Substitutions in a nanobody against a Xanthomonas Knr4/Smi1-like protein

The target was a Knr4/Smi1-like domain-containing protein from an unclassified Xanthomonas.

Target sequence: MDIDLATVHPGLVDAWNFTRENYPKKVACDLEPLKKIEKDCDAAFPADYLAFMGKYGGLQMRFDDPRRLLVEYSIAGNLTREACHLASIMSSKAVLEWYLRLSRPDEHYENIGARIPAKTVPIGVTEAGGEYYLIDLSDRSHGTIWRMAPENHGTWCSEGNAFLGLAAGSFTKLLTKLVTEDDLAAGKMRER

Starting nanobody, numbered sequentially along its chain: QVQLVESGGGSVQAGGSLRLSCAASGSTSSIFEMGWFRQAPGKEREGVAALFVKKGTTYYANSVKGRFTVSLDNAKNTVYLQMNSLKPEDTALYYCAARLEDSDDLGGFLFFDYWGQGTQVTVSA

In silico complex, binder last:
């Protein structure tokens, strides 16, 4: 599969050029860390995500040009939609490091297993940290992008996080949904 | 390995000016980017201004563009934040931060590897 950022979301091309110029190791297109994750959790990454990582390596949004997308939460049967920041698509090296940290029980907190659902992988983060965008590798929801809610909205749990928000149906859709602050002010948010 | 010490905070009337300084010491040769962040009570920490050490390129949050200027004195390993036309909304604890070259990409989702303790800026109406 080939992916072209200029076709998927022309407005992200400048963000990627900025990333390449200023964070060169973030765009190092090394897929080996992702293969280690596939082996560890016995599941495959979606083809569109692998194509992006093999071609672009990562993406850093500037805090003077932030990007948001509409995320849908289902809490007690009620749908809530929020415009949430995405600051970075992490390099494969960072993805592996955070996958290993979050997919294991946290020894400092009682009654908390792995901090992310089984067969999910943190691939994106917010500026403040501690909030992750997870790509789902499970057969049931393969390729779905979830947003794990802040610690104040959810629990650190291995399964069934009640504040797990639907960000996108695929990695490509995640990219196409990103809007600028100007677009948000103009009401140009995309629902899917 | 890198220590950052902020200074120059204080109280000022709206419309006034302050200059913050951040002295870097330790293993400073690997610093790739330096910046200023701020946190008001009850709010998340937010980016204010940053500078890429080699290129000299600067960038600013939209709320401070035209009022704040970040600059670097390489000889002193010191970054400055000149804050003009201050508003009560600028009241916050201001932090200096430094990001090393990509060997520390493992901390990348927090942006910066080293942080100072902060210096208070209070702008009264």
């Amino acid at each position: 599969m080939d992916i072209d950022l200029a076709t998927v979301h022309p407005g992200l091309v400048d963000a990627w050029n900025f990333t390449r110029e200023n964070y060169p190791k973030k765009v190092a297109c090394d897929l080996e860390p992702l293969k280690k994750i596939e082996k560890d959790c016995d599941a495959a990454f979606p083809a569109d995500y692998l194509a992006f990582m093999g071609k672009y390596g990562g993406l850093q949004m500037r805090f003077d040009d932030p990007r948001r997308l509409l995320v849908e939460y289902s809490i007690a049967g009620n749908l809530t939609r929020e415009a949430c920041h995405l600051a970075s698509i992490m390099s494969s090296k960072a993805v592996l490091e955070w996958y290993l940290r979050l997919s294991r029980p946290d020894e400092h907190y009682e009654n908390i297993g792995a901090r992310i659902p089984a067969k999910t992988v943190p691939i994106g983060v917010t500026e403040a940290g501690g909030e992750y965008y997870l790509i789902d590798l499970s057969d049931r929801s393969h390729g779905t992008i979830w947003r794990m809610a802040p610690e104040n909205h959810g629990t650190w749990c291995s399964e069934g996080n009640a504040f797990l928000g639907l960000a996108a149906g695929s990695f490509t859709k995640l990219l196409t949904k990103l809007v600028t602050e100007d677009d948000l002010a103009a009401g140009k948010m995309r629902e899917r | 390995q890198v220590q950052l010490v902020e200074s120059g905070g204080g109280s000022v009337q709206a419309g006034g000016s302050l200059r913050l300084s951040c002295a870097a010491s330790g293993s400073t040769s690997s610093i790739f980017e330096m910046g200023w962040f701020r946190q008001a009570p009850g709010k998340e920490r937010e980016g204010v201004a940053a500078l890429f050490v080699k290129k000299g390129t600067t960038y600013y949050a939209n709320s401070v563009k035209g009022r704040f200027t970040v600059s670097l004195d390489n000889a002193k390993n010191t970054v400055y934040l000149q804050m003009n036309s201050l508003k009560p909304e600028d009241t916050a604890l201001y932090y200096c931060a430094a990001r090393l070259e990509d060997s520390d990409d493992l901390g990348g989702f927090l942006f910066f590897d080293y942080w100072g303790q902060g210096t208070q800026v209070t702008v009264s109406a």

Every structure and outcome here was computed, and none rests on a binding measurement.

The first variant, p.Phe32Trp + p.Phe109Trp + p.Leu110Asp, ranked lower than the starting design. The binder's Phe32, in CDR1, had rested against target Asn22, while in CDR3 Phe109 lay on target Gly129 and Leu110 grazed Glu127. The model could not place the variant reliably, so neither the larger rings nor the new charge could be singled out.

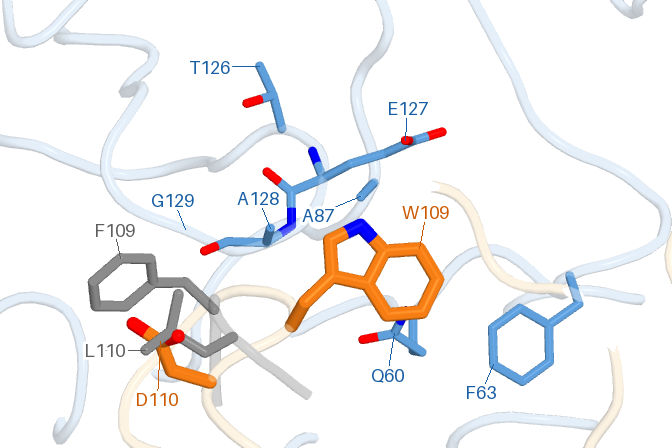
The p.Phe109Trp and p.Leu110Asp sites near target Glu127, Ala128 and Gly129, with old side chains gray, new ones orange and target residues blue. In every panel, a dashed line is a polar contact in that particular model; the text goes by what most predictions agree on, which may be fewer bonds.

With p.Tyr59Asp + p.Leu106Tyr + p.Leu110Asp, the nanobody ranked higher, and this became the best design so far. In CDR2, Tyr59 had lain along the target's Arg62, Phe63 and Asp64 loop. Asp59 stayed against Arg62 and Phe63 and added hydrogen bonds to the backbone of Phe63 and Asp64. A short carboxylate is a good partner for backbone amides, which may have offset the like charge on Asp64.

The binder's framework also joined in, Phe37 meeting target Phe63 and Asn62 bonding to the Asp64 backbone. Tyr106 gave up the leucine's contacts with target Lys93, Glu97 and Trp98, and Asp110 only brushed Gly129. The gain thus seemed to lie around the Phe63 loop, though no substitution was tested alone.

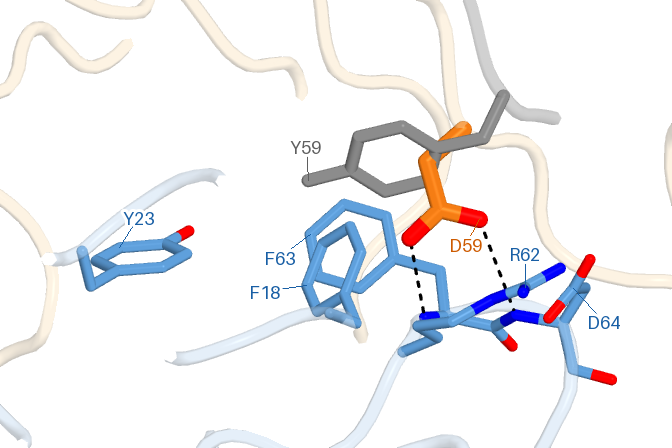
The p.Tyr59Asp site beside target Arg62, Phe63 and Asp64.

The combination p.Thr57Lys + p.Asp59Tyr + p.Arg99Lys ranked far below the best design so far, and no dependable complex emerged. The binder's Thr57 had made no lasting contact, and Arg99, in CDR3, had leaned on target Tyr23. Restoring tyrosine at 59 removed the carboxylate that bonded to the target backbone, a plausible cost, although either lysine could have contributed.

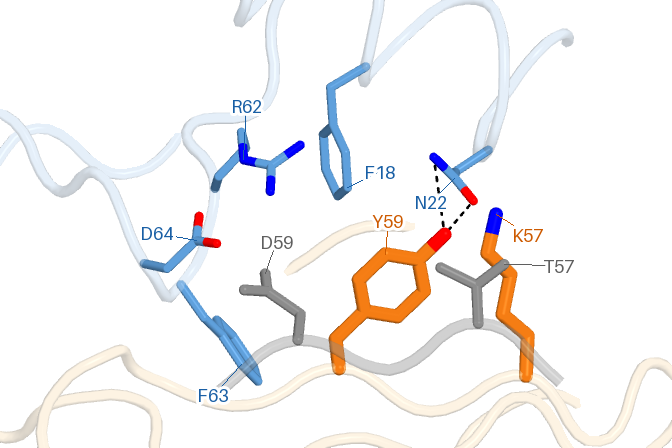
The p.Asp59Tyr and p.Thr57Lys sites with target Phe18, Asn22, Arg62, Phe63 and Asp64.

By the model, p.Lys55His + p.Asp59Asn + p.Phe111Asn was much less likely to bind. The binder's Lys55, in CDR2, had bonded to the backbone of target Glu21, and Phe111, in CDR3, had covered Ala87, Ser88 and Glu127. Asparagine keeps the size of Asp59 but turns one acceptor into a donor, and at 111 it removes an aromatic surface. With no trustworthy placement, these possible costs could not be separated.

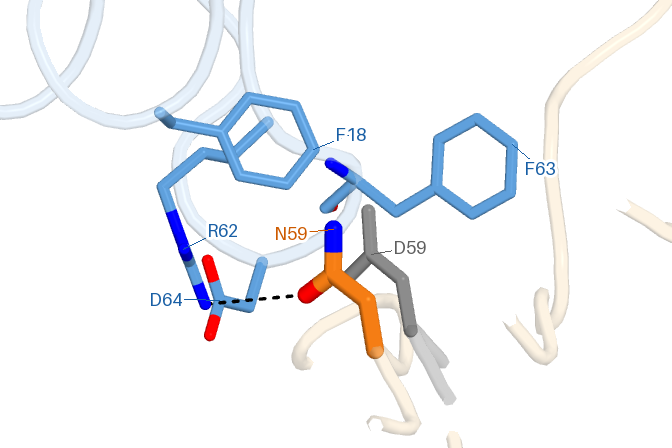
The p.Asp59Asn site among target Phe18, Arg62, Phe63 and Asp64.

The CDR3 pair p.Phe109Tyr + p.Phe111Leu left the ranking about where it was and was not kept. Tyr109 retained the phenylalanine's contact with target Trp98 and extended to Gly129, Gly130 and Tyr132. The smaller Leu111 only skimmed Gln60, Ala87, Ser88 and Val125, and the binder's Arg45 lost its bond to the backbone of target Ala128. Gains and losses may have cancelled.

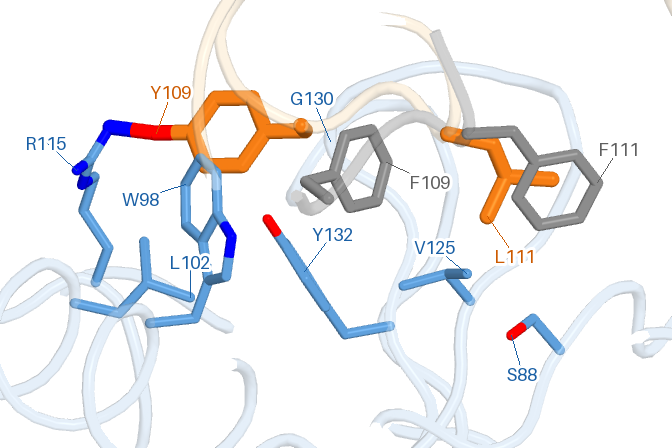
The p.Phe109Tyr and p.Phe111Leu sites near target Ser88, Trp98, Val125 and Tyr132, with the old binder laid onto the new pose.

Next came p.Ala50Pro + p.Lys55Tyr + p.Gly107Pro, which ranked far lower and had no reliable binding mode. The binder's Ala50, in CDR2, had sat against target Phe63, Lys55 had bonded to Glu21, and Gly107, in CDR3, had lightly met Ala94, Glu97 and Trp98. Proline restricts the backbone and lacks an amide hydrogen, so distortion of either CDR was a reasonable suspicion.

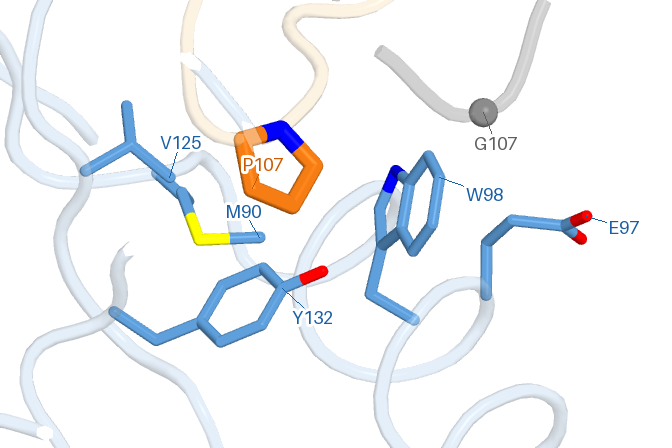
The p.Gly107Pro site near target Met90, Glu97 and Trp98, with the variant laid onto the earlier design's pose.

For p.Lys55Asn + p.Phe109Tyr, the ranking was essentially unchanged, and the best design so far stood. The binder's Asn55 traded the lysine's hydrogen bond with the target Glu21 backbone for one with Asn22, while Tyr109 lay against Trp98 and Gly130. A positive charge at 55 therefore appeared dispensable, at least with another polar contact in its place.

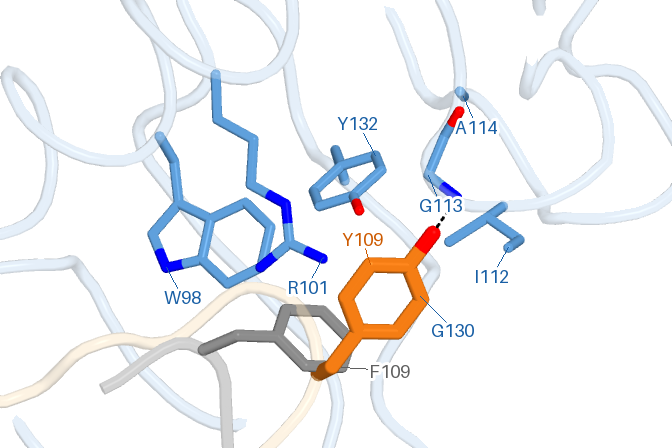
The p.Phe109Tyr site near target Trp98, Gly130 and Tyr132, with the old binder laid onto the new pose.

The variant p.Lys55Arg + p.Gly107Leu was less likely to bind, by the model. Arg55 kept the charge but lost the hydrogen bond, merely grazing target Glu21 and Asn22. Leu107 added bulk yet only brushed target Glu97, and the binder's Arg45 again let go of the Ala128 backbone. Polar contacts had apparently been surrendered with little in return.

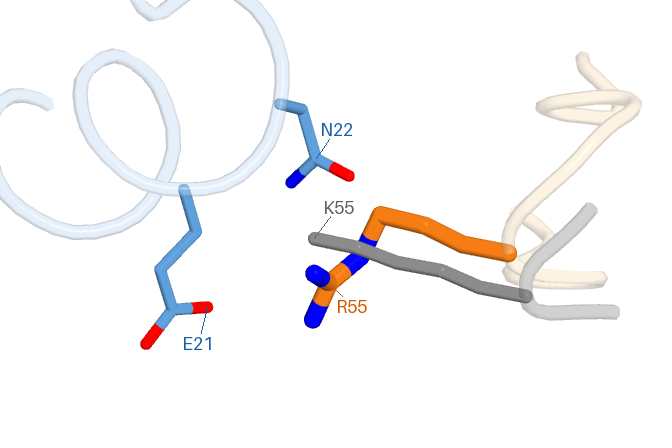
The p.Lys55Arg site beside target Glu21 and Asn22.

Introducing p.Phe52Ile + p.Thr57Lys + p.Asp59Tyr sent the ranking far lower, with the complex left uncertain. The binder's Phe52, in CDR2, had nestled against target Phe18, Asn22 and Tyr23, an aromatic patch that branched isoleucine might cover poorly. However, the other two substitutions had already appeared together in a variant that fell just as far, so the isoleucine need not have been responsible.

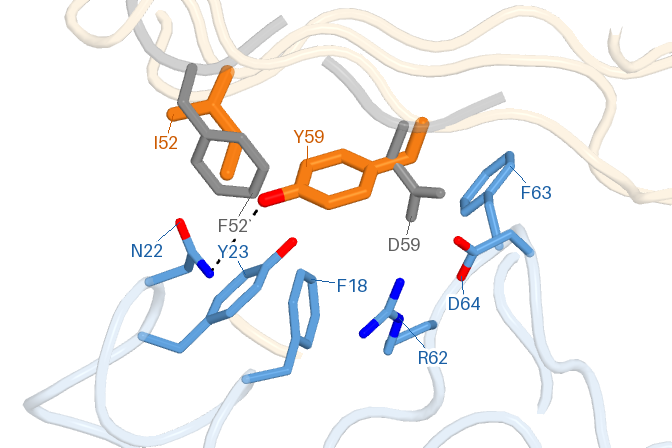
The p.Asp59Tyr and p.Phe52Ile sites with target Phe18, Asn22, Tyr23 and Phe63.

The variant p.Phe32Trp + p.Glu101Asp + p.Phe109Trp ranked higher and was carried forward as the best design so far. The binder's Phe32 had by then only grazed target Asn22, whereas Trp32, whose ring carries a donor, formed a hydrogen bond to that residue's backbone. The binder's Arg99 gained one too. In CDR3, Asp101 came lightly against target Lys25 where the glutamate had no steady partner, and Trp109 left Trp98 for Arg115, Gly129 and Gly130. Both tryptophans had been in the lower-ranked first variant, so their value probably depended on the surrounding sequence.

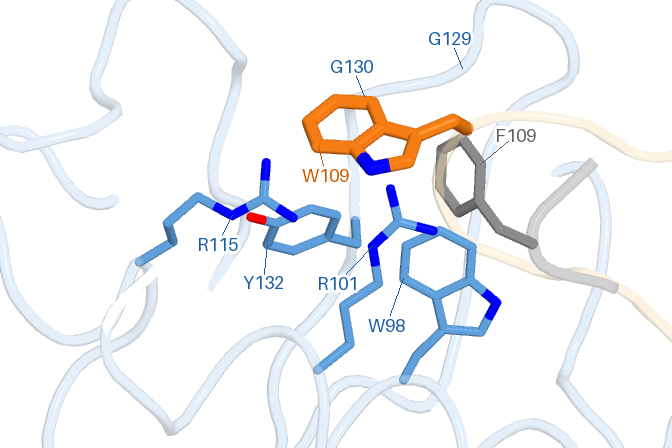
The p.Phe109Trp site near target Trp98, Arg115, Gly129 and Gly130, with the old binder laid onto the new pose.

Against this new reference, p.Asp59Gly + p.Gly108Phe ranked far lower and could not be placed with confidence. Glycine removed the binder side chain that met target Phe18, Arg62 and Phe63 and bonded to the loop's backbone. In CDR3, Gly108 had only just reached target Trp98, and a phenyl ring there may have crowded the interface.

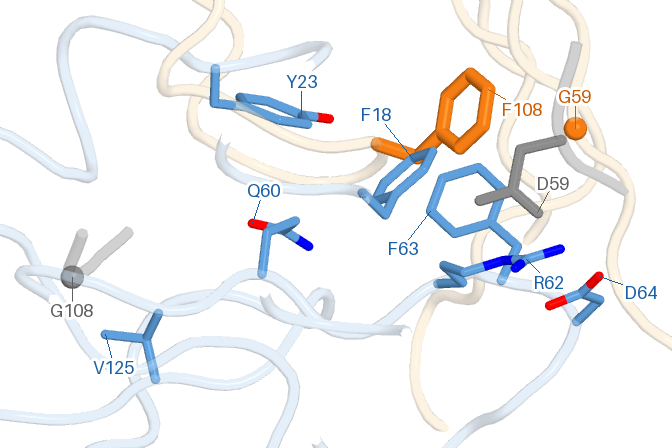
The p.Gly108Phe and p.Asp59Gly sites near target Tyr23, Gln60, Phe63 and Asp64, with the variant laid onto the earlier design's pose.

A lower ranking followed p.Asp101Leu + p.Gly107Asn. The binder's Leu101 settled on target Pro24 and Trp109 picked up Tyr132, but Asn107 lost the glycine's faint contact with Trp98. The contacts did not clearly explain the drop. Losing an acid near target Lys25, or a flexible glycine in CDR3, could have mattered.

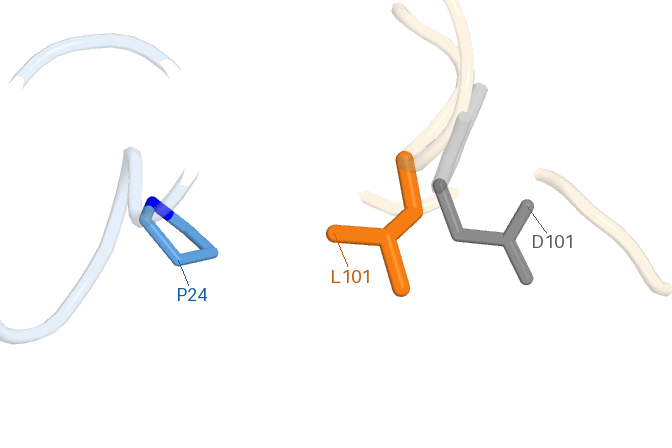
The p.Asp101Leu site beside target Pro24.

The model judged p.Glu33Pro + p.Asp101Asn + p.Gly108His far less likely to bind, and the nanobody shifted on the target. In CDR1, Pro33 lost the glutamate's hydrogen bond and packing with target Tyr23, and Asn101 made no lasting contact. His108 bonded to Tyr23 instead and lay against Gln60 and Phe63. Meanwhile the binder's Trp32 and Arg99 released the backbone of target Asn22, and Arg45 that of Glu127. The histidine's contacts seemed poor compensation for that network.

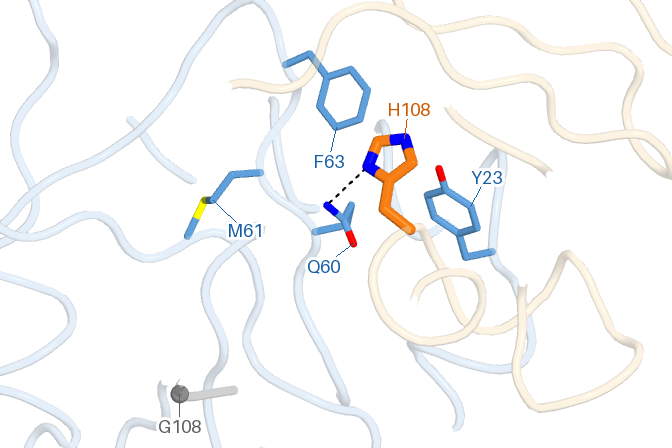
The p.Gly108His site among target Tyr23, Gln60, Met61 and Phe63, with the old binder laid onto the new pose.

The CDR2 pair p.Phe52Tyr + p.Asp59Ser also ranked far lower, with no settled placement. Tyrosine added a hydroxyl to the binder ring lying against target Phe18, Asn22 and Tyr23, where it might have lacked room. Serine, shorter than aspartate and neutral, may have been unable to reproduce the bonds to the Phe63 loop.

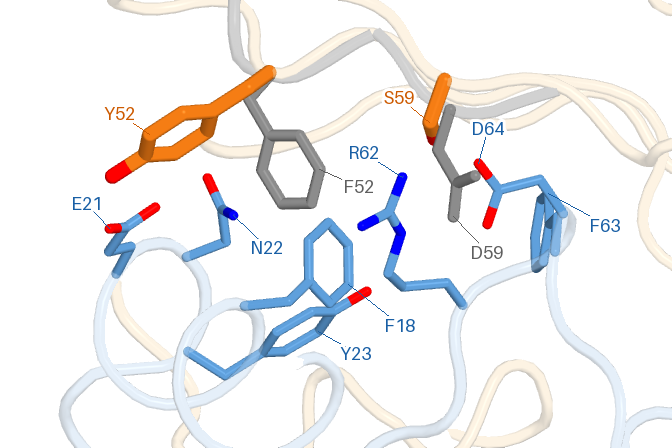
The p.Asp59Ser and p.Phe52Tyr sites near target Phe18, Tyr23, Phe63 and Asp64, with the variant laid onto the earlier design's pose.

With p.Asp59Glu + p.Asp102Lys + p.Phe111Tyr, the nanobody was much less likely to bind, by the model, which found no convincing complex. Glutamate kept the charge at 59 but carried it farther out. In CDR3, Asp102 had bonded through its backbone to target Lys25, so lysine put a like charge nearby. Tyr111 brought a hydroxyl to a ring that had rested on target Ala87, Ser88, Val125 and Glu127. Any of these could have hurt.

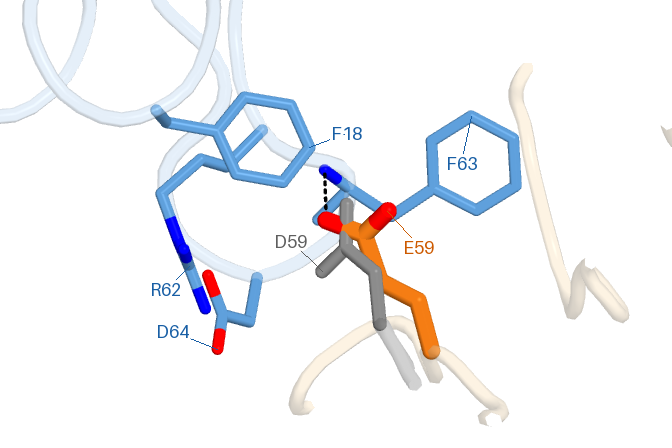
The p.Asp59Glu site with target Phe18, Arg62, Phe63 and Asp64.

The CDR3 pair p.Arg99Lys + p.Asp113Asn ranked far higher and became the best design so far. Lys99 gave up the arginine's bond to the target Asn22 backbone, stayed against Tyr23, and formed hydrogen bonds to Tyr23 and Gln60, where its compact amino group may have fitted better. Position 113 had no steady target contact before or after, so any effect of neutralizing it was presumably indirect.

The nanobody also shifted. Its Trp32 came onto target Tyr23, Asp101 formed a salt bridge with Lys25, and Tyr106 met Arg101. The binder's Glu44 escaped the like charge of target Glu131, while the Arg45 bond to Glu127 and the Asp105 salt bridge to Lys26 were lost. Lys99 had appeared earlier in a far lower-ranked variant, so it was no guarantee on its own.

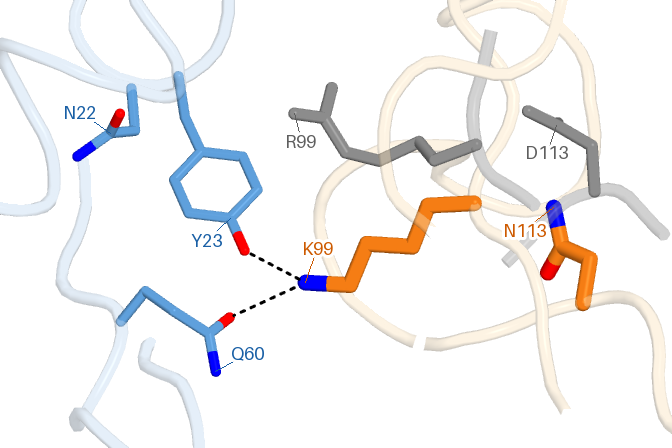
The p.Arg99Lys and p.Asp113Asn sites with target Asn22, Tyr23 and Gln60.

This was the best design overall, ranking far above the start with a confidently predicted interface. It carried p.Phe32Trp + p.Tyr59Asp + p.Arg99Lys + p.Glu101Asp + p.Leu106Tyr + p.Phe109Trp + p.Leu110Asp + p.Asp113Asn.

Final sequence: QVQLVESGGGSVQAGGSLRLSCAASGSTSSIWEMGWFRQAPGKEREGVAALFVKKGTTDYANSVKGRFTVSLDNAKNTVYLQMNSLKPEDTALYYCAAKLDDSDDYGGWDFFNYWGQGTQVTVSA

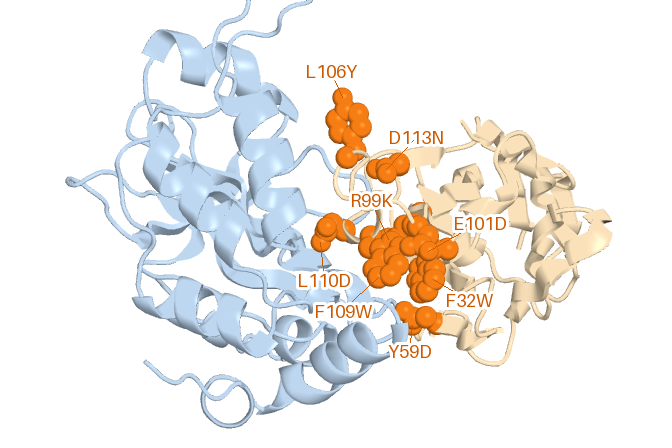
The whole final complex, with the target pale blue, the binder pale orange and side chains that differ from the start as orange spheres.

Taken together, the predictions favored a binder that engaged both the target's Asn22 and Tyr23 region and its Phe63 loop. The former was met by aromatic rings at binder positions 32, 52 and 109 and by hydrogen bonds from Trp32, Glu33, Lys55 and Lys99. At the loop, Asp59 bonded to the backbone, the binder's Ala50, Phe37 and Phe112 lay against Phe63, and its Tyr60, Asn62 and Lys65 held Asp64. Every variant that replaced Asp59 ranked far lower, though each carried other substitutions.

The target's basic residues were matched by binder acids in the final model: Lys25 by Asp101, Lys26 by Asp110, Lys93 by Asp104 and Arg68 by Glu44. The binder's Phe111 supplied a ring against target Trp98 and the Glu127 to Gly129 loop. Asparagine at 55, tyrosine at 109 and leucine at 111 were tolerated in the earlier pose. With the caution that substitutions always came in groups, the predictions argued against replacing Asp59 or Phe52, removing the acids at 101 and 102, putting proline at 33, 50 or 107, and adding side chains to the CDR3 glycines at 107 and 108.